# A minibinder against phage antitermination protein Q

The target is phage antitermination protein Q; the chain shown may be one domain of it.

Target sequence: MNMAADKKHFSVAINWAEKPIEWHLEQYGSWLLLDDHYIGCLGASSVLGHLIDTANGVVVDKRERVAPLCKINDSHADAVSDMLENIIKSENLKVRKWLRIVVMFYVEFKTEQTIAKKLGISEYAVTRDKMLGLVRLATKYKFKSRIIGA

Starting minibinder, 65 residues: GAEEAARNYREAFDNAKEAIEEALDEGDRDWVENLLAMLRQVVRMSGSEELAERKIEVEEEVRAR

Here is the predicted structure of the unmutated complex.
Amino acid sequence: MNMAADKKHFSVAINWAEKPIEWHLEQYGSWLLLDDHYIGCLGASSVLGHLIDTANGVVVDKRERVAPLCKINDSHADAVSDMLENIIKSENLKVRKWLRIVVMFYVEFKTEQTIAKKLGISEYAVTRDKMLGLVRLATKYKFKSRIIGA
Amino acid sequence: GAEEAARNYREAFDNAKEAIEEALDEGDRDWVENLLAMLRQVVRMSGSEELAERKIEVEEEVRAR
């Protein structure tokens, strides 16, 4: 990769179209657990790193939901990371809040109850905003989503 | 509160509607149907009569195009 002209390759991933957005996000979360040291690298200079609570979330805090067995490689994980960075940079603050909830649930494996407590909102609002974030991701990047049974 | 929730549902609806119109312009009918399914879910969860009426208009536009 040319360092002076780094590209975001968010559309290149194994099984991108075959799997729903939720699967990709959970796989990325599982991939991060295998490489705990890379969480610090994510947070240094990226918008995505600021969205992920790396100090309190994925590695150190109790994982409340069970992470799936990681089936993706580094190239796939990079594609998910690039997609998340792209949408976070391009969306308004309201959508960023929805995306934070999506990340807390699927990448950090928190429960909706914990997310609600941490953000000071109802569990219903967490469920709603998570769905809205998934809709935005799926519409922008042409993913299937489990919210429609796909 | 309730007004904030309504604004959030309206924004998600608008995002889906814009994606539908782009997909229609590209002629991607299969993708339009997936987007409609998502839009219907936003409306269902919102419980909004306003969004339900707007959904019917979007469905008619898709049918006409």

Every structure and every binding outcome below was computed; none was measured.

## 1. L35E/Q41W

This design carried two substitutions in the binder's second helix. L35 made only slight contact with the target's T139, and Q41 only grazed I147 in the loop near the target's C-terminus. L35E put a negative charge in place of a greasy side chain, while Q41W replaced a mid-sized polar residue with a large aromatic one.

Relative to the parent sequence, L35E/Q41W was predicted to make the interaction with the target weaker, so neither change was kept. The model gave no dependable placement for the pair, and so no new contacts to read. Lost greasiness at 35 or added bulk at 41 could each be responsible, but the two were never separated.

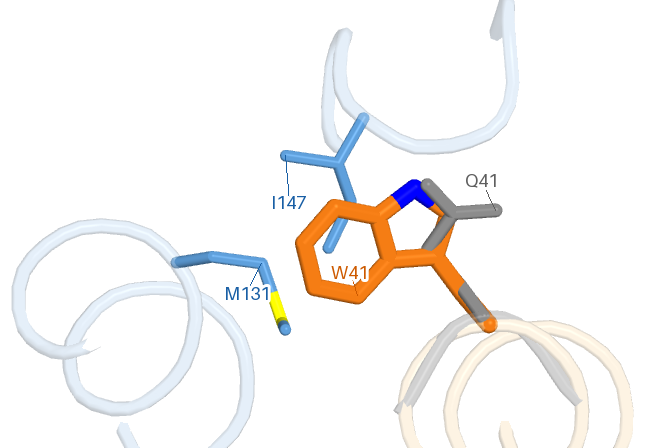
Close-up of Q41W laid onto the earlier design's pose, with the old side chain in gray, the new one in orange and target residues M131 and I147 in blue. Only one of the repeated predictions is pictured each time, with dashes for its possible hydrogen bonds; the text goes by what most predictions agree on, which may be fewer bonds.

## 2. R7K

R7 sat near the start of the binder's first helix and had no lasting contact with the target. Lysine kept the positive charge on a different side chain.

All told, the R7K variant was predicted to bind the target no differently, and R7 stayed in the parent sequence. K7 came only lightly against the target's K94. Both side chains are positively charged, so the new proximity probably offered little attraction.

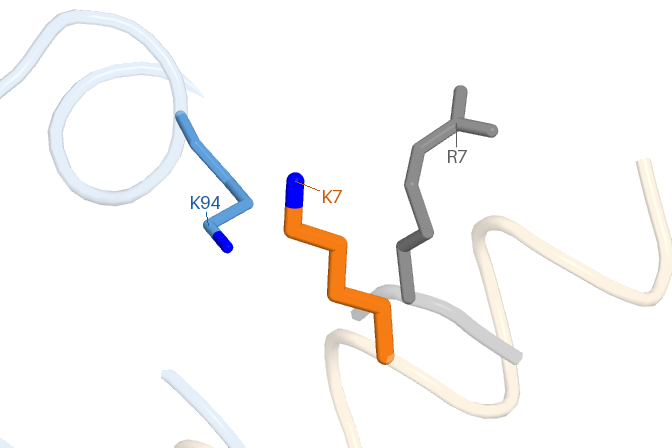
Close-up of R7K beside target residue K94.

## 3. E11P/A37I

E11, in the first helix, formed a salt bridge with the target's K94. A37, in the second, rested against I148 in a target loop. E11P removed the acid and introduced a residue that helices tolerate poorly; A37I enlarged a small nonpolar side chain.

Model output for E11P/A37I pointed to impaired binding to the target, and the parent sequence was left unchanged. No trustworthy pose came back. Proline's disruption of the helix, together with the missing charge, is a plausible cause, but the extra bulk at 37 cannot be ruled out because both changes were made at once.

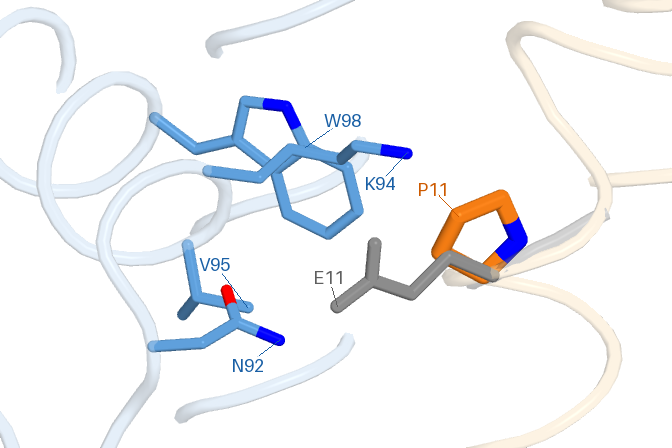
Close-up of E11P laid onto the earlier design's pose, with target residues N92, K94, V95 and W98.

## 4. A12R

A12 lay in the first helix, where its small side chain lightly met the target's L132. Arginine brought length and a positive charge to the same spot.

With A12R, the binder appeared in the model to bind the target less tightly, and alanine was retained. The prediction did not settle on a reliable pose, so R12 has no contacts to describe. The likely trouble is a large charged group placed where a small nonpolar one had faced a leucine.

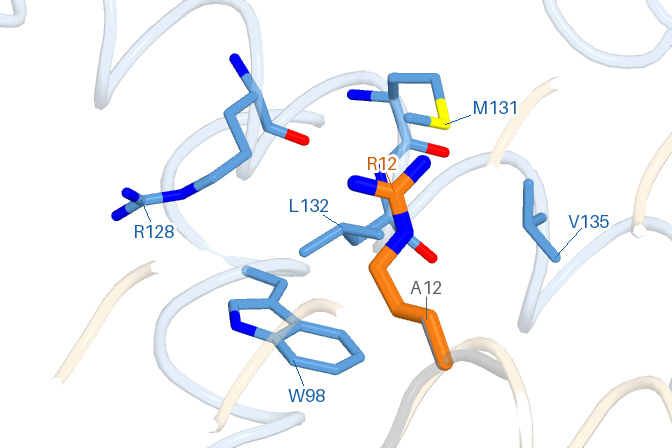
Close-up of A12R laid onto the earlier design's pose, with target residues W98, R128, M131, L132 and V135.

## 5. Y9S/M45Y

Both positions lay against the same helical part of the target. Y9, in the first helix, hydrogen-bonded to Y124 and lay against R128. M45, in the second, touched Y124, T127, R128 and M131, and its backbone also hydrogen-bonded to Y124. The substitutions shrank the first side chain to serine and made the second aromatic.

Predicted affinity after Y9S/M45Y stood below that of the parent sequence, which therefore kept Y9 and M45. The model offered no pose firm enough to show what replaced the old contacts. Serine is too small to cover the area tyrosine had covered, which may have mattered, though the share owed to M45Y is unknown.

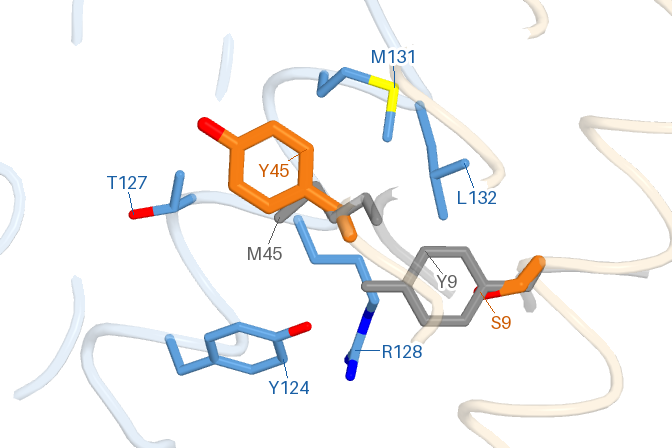
Close-up of M45Y and Y9S, with target residues Y124, T127, R128, M131 and L132.

## 6. R7D/D30E

Neither original residue had a lasting contact with the target. R7D reversed the charge near the start of the first helix; D30E, at the beginning of the second, kept its negative charge and lengthened the side chain.

Variant R7D/D30E was annotated by the model as affinity-enhancing, and by a large margin. Both substitutions entered the parent sequence. D7 lightly approached the target's K94, while E30 still had no steady partner. Elsewhere, A5 now met R128, N8 hydrogen-bonded to D129 and V42 reached V135. A negative charge near K94 is a reasonable part of the explanation, but the direct contacts were slim for so large a change, and the pair's credit cannot be divided.

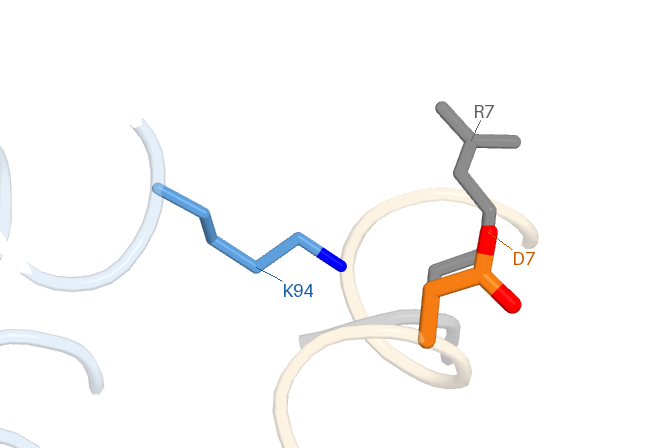
Close-up of R7D beside target residue K94.

## 7. W31Y

W31, near the start of the second helix, lay against the target's A138, K142 and F143, where a helix gives way to a loop. Tyrosine kept an aromatic ring but was smaller and carried a hydroxyl group.

Relative to the parent sequence, W31Y was predicted to make the interaction with the target stronger, and it was carried forward. The Y31 side chain hydrogen-bonded to the backbone of A138 and still touched K142. In the first helix, N8 exchanged its hydrogen bond to D129 for one to K94, Y9 moved from L132 to M131, N15 met T139, and E11 lost a hydrogen bond to N92. The simplest inference is that this spot favored a side chain less bulky than tryptophan.

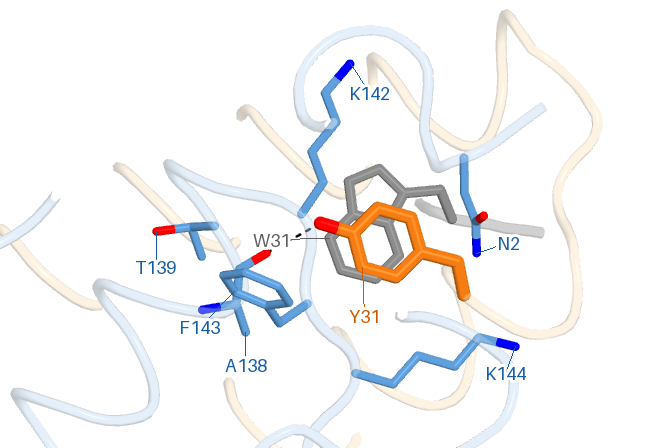
Close-up of W31Y, with target residues N2, A138, T139, K142, F143 and K144.

## 8. N34S

N34 sat one helical turn after position 31. It touched the target's K144, and its side chain hydrogen-bonded to the backbone of S145. Serine was a shorter polar replacement.

All told, the N34S variant was predicted to bind the target more strongly, and S34 joined the parent sequence. It made the same listed contacts as asparagine: K144 alongside, and a hydrogen bond to the backbone of S145. The contacts therefore do not explain the gain. They show only that the shorter side chain could do the same job.

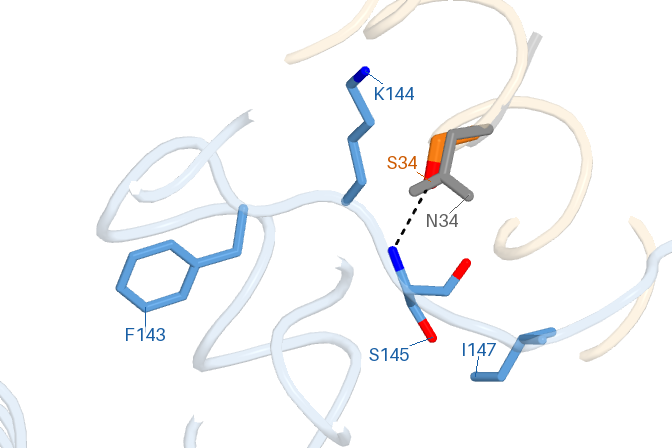
Close-up of N34S, with target residues F143, K144, S145 and I147.

## 9. E26W

E26, at the end of the first helix, formed a salt bridge with K142 in a target loop. Tryptophan exchanged that charge for a large aromatic surface.

Model output for E26W indicated unaltered binding to the target, so E26 remained. W26 found no lasting contact, and the salt bridge was gone. One reading is that this charge pair, at the edge of the helix, contributed little overall in the model.

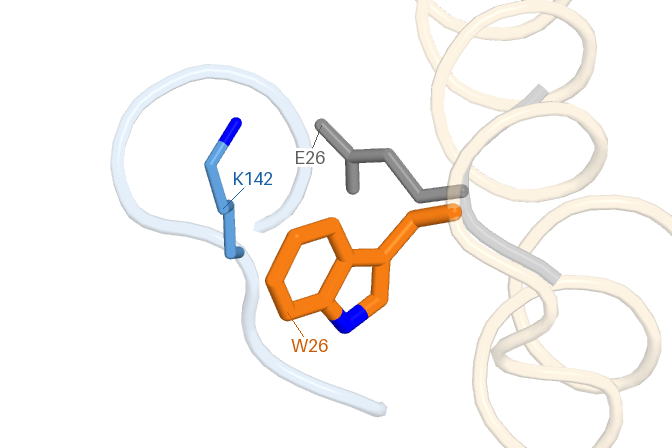
Close-up of E26W beside target residue K142.

## 10. Y31L

This design returned to position 31. In the parent sequence, the Y31 side chain hydrogen-bonded to the backbone of A138 and lay against K142 and F143. Leucine was nonpolar, with neither the ring nor the hydroxyl.

With Y31L, the binder appeared in the model to bind the target just as tightly, and tyrosine was kept. L31 touched K142 and K144 but could not make the hydrogen bond to A138. E22 gained a salt bridge with K142, while the backbone of M45 lost its hydrogen bond to Y124. The new salt bridge may have offset some of the losses; in any case, neither the ring nor the hydroxyl seemed essential here.

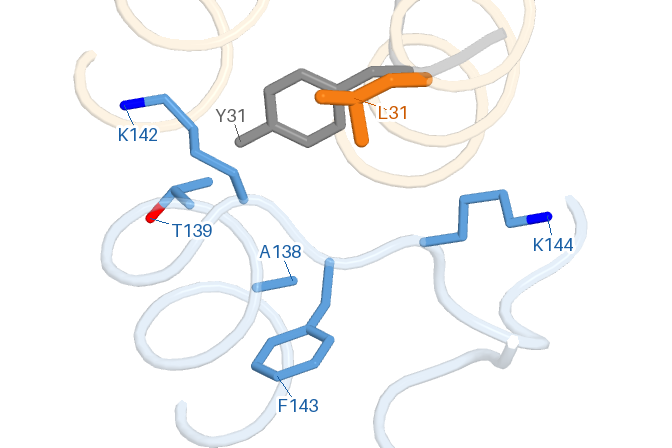
Close-up of Y31L, with target residues A138, T139, K142, F143 and K144.

## 11. N8R

N8, in the first helix, hydrogen-bonded to the target's K94 and lay against both K94 and W98. Arginine was longer and positively charged.

Predicted affinity after N8R stood far below that of the parent sequence, and N8 was retained. No dependable pose emerged to show where R8 would go. Repulsion between arginine and K94 is the likeliest reason, with the added size a possible second burden.

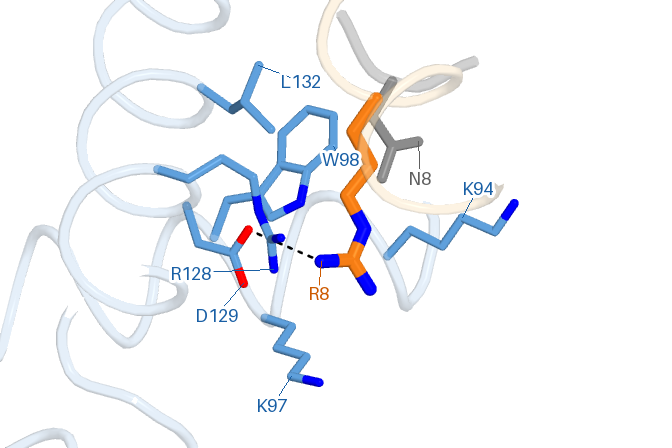
Close-up of N8R, with target residues K94, K97, W98, R128, D129 and L132.

## 12. N15T

N15, midway along the first helix, touched the target's T139. Threonine was similar in size, trading the amide for a hydroxyl and a methyl group.

Variant N15T was annotated by the model as affinity-preserving, and the parent sequence kept N15. T15 met T139 just as asparagine had, and E11 picked up a salt bridge with R136. The like-for-like contact fits the flat result, with the extra salt bridge bringing no visible benefit.

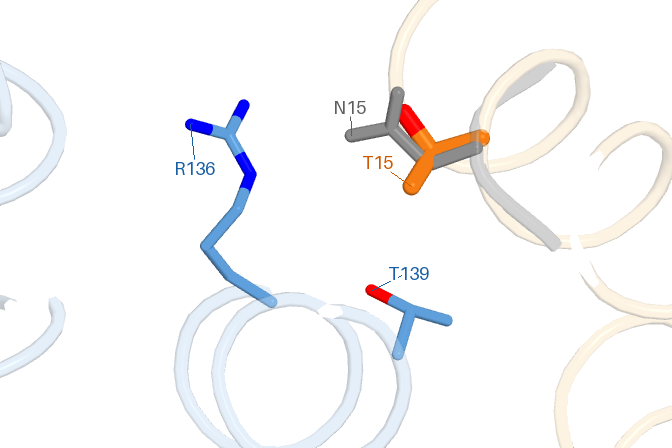
Close-up of N15T, with target residues R136 and T139.

## 13. R44Y

R44 lay in the second helix, and its side chain hydrogen-bonded to the backbone of A150, the target's last residue. Tyrosine replaced a flexible charged side chain with an aromatic one.

Relative to the parent sequence, R44Y was predicted to make the interaction with the target neither stronger nor weaker, so arginine stayed. Y44 lay against A150 without the hydrogen bond. E22 gained a salt bridge with K142, and Y9 lost its contact with M131. Direct contact by the ring may have made up for the lost hydrogen bond.

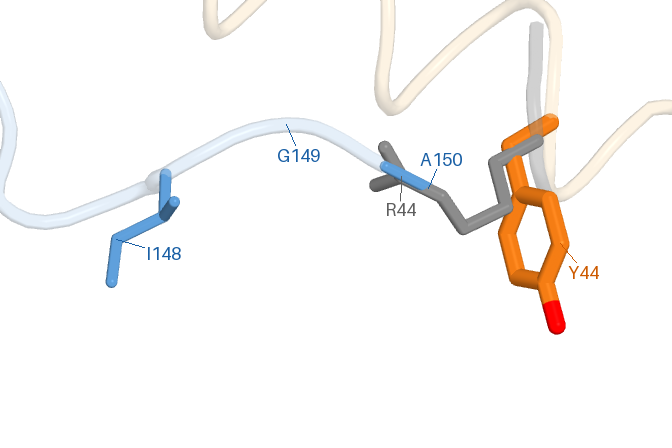
Close-up of R44Y, with target residues I148, G149 and A150.

## 14. V42L

V42, in the second helix, touched the target's M131. Leucine was slightly larger and equally nonpolar.

All told, the V42L variant was predicted to bind the target no differently, and valine remained. L42 met V135 as well as M131. A5 gained R128, and M38 gained M131 and L134, but Y9 lost M131 and M45 lost its side-chain contact with Y124. Gains and losses may have roughly cancelled.

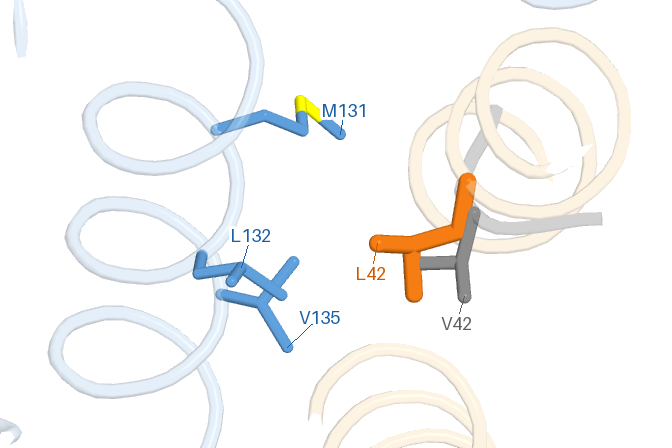
Close-up of V42L, with target residues M131, L132 and V135.

## 15. Y9E

This design tested position 9 by itself. Y9 hydrogen-bonded to the target's Y124 and lay against R128 and M131. Glutamate was negatively charged and had no ring.

Model output for Y9E pointed to impaired binding to the target, and Y9 stayed. E9 kept its contact with R128 but lost those with Y124 and M131. Opposite charges beside R128 evidently did not compensate in the model, probably because glutamate could not replace the tyrosine ring's broad nonpolar surface.

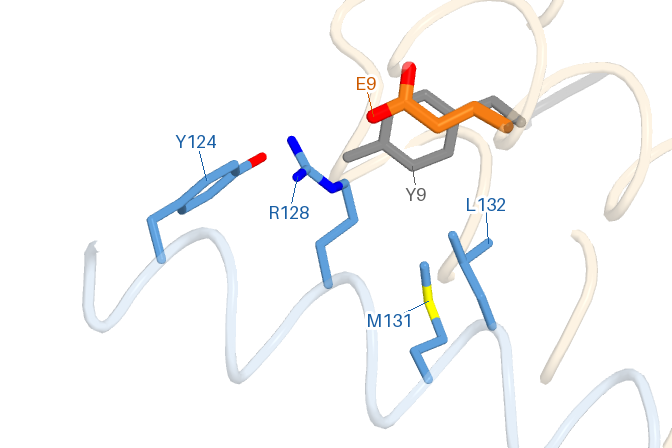
Close-up of Y9E, with target residues Y124, R128, M131 and L132.

## 16. M38H

M38, in the middle of the second helix, touched V135, A138, S145 and I147 on the target. Histidine kept some size but was more polar.

With M38H, the binder appeared in the model to bind the target far less tightly, and methionine was kept. H38 still met V135, A138 and S145 and added L134, but lost I147; nearby, R40 lost G149. A polar ring is probably a poor match for this largely nonpolar pocket, though the modest shift in contacts does not fully account for so large a drop.

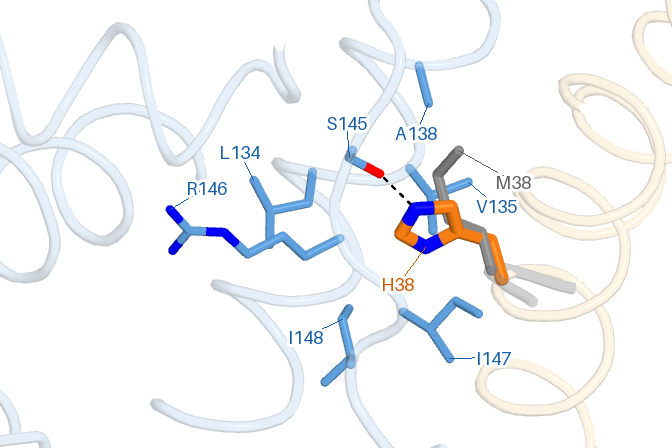
Close-up of M38H, with target residues L134, V135, A138, S145, R146, I147 and I148.

## The final design

The best design carried R7D, D30E, W31Y and N34S, and was predicted to bind far more strongly than the starting sequence. In its modelled complex, E30 formed a salt bridge with the target's K144, a contact not seen when D30E was introduced.

Final sequence: GAEEAADNYREAFDNAKEAIEEALDEGDREYVESLLAMLRQVVRMSGSEELAERKIEVEEEVRAR

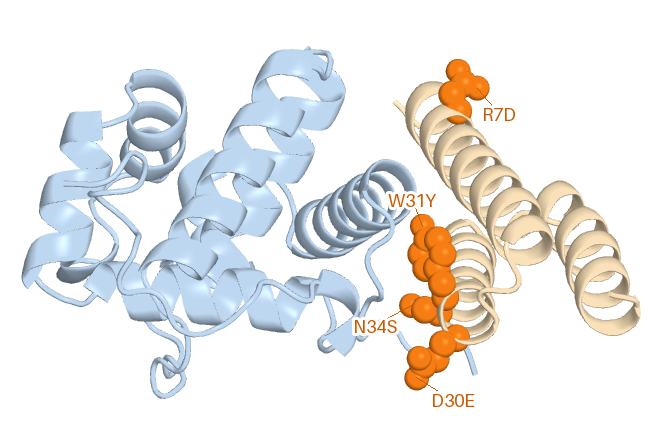
The whole final complex, with the target in pale blue, the binder in pale orange and the side chains that differ from the start shown as orange spheres.

## What this target wants from a binder

The predictions favored two binder helices laid against the target's helical surface and its C-terminal loop. In the first helix, position 9 called for tyrosine: glutamate alone weakened predicted binding, and serine did so alongside M45Y. Position 8, facing K94 and W98, favored a neutral polar residue such as asparagine over arginine. Position 12 favored a small side chain. Acids near K94 looked sensible, with E11 in a salt bridge and D7 close by, but the evidence for each came from paired substitutions.

In the second helix, position 38 favored a nonpolar side chain such as methionine, and position 42 accepted valine or leucine. Position 31 favored tyrosine over tryptophan, with leucine serving equally well. Position 34 favored serine over asparagine, for reasons the contacts did not reveal. M45 had many contacts, but was changed only together with Y9, so its own importance remains open.

Positions 15, 26 and 44 tolerated the single changes tried, which makes them reasonable places to vary the sequence for other purposes. The predictions gave most reason to avoid added positive charge at positions 8 and 12, loss of the tyrosine at 9, and a polar ring at 38. Proline at 11 is also a poor bet on general helix chemistry, although its separate effect was never isolated.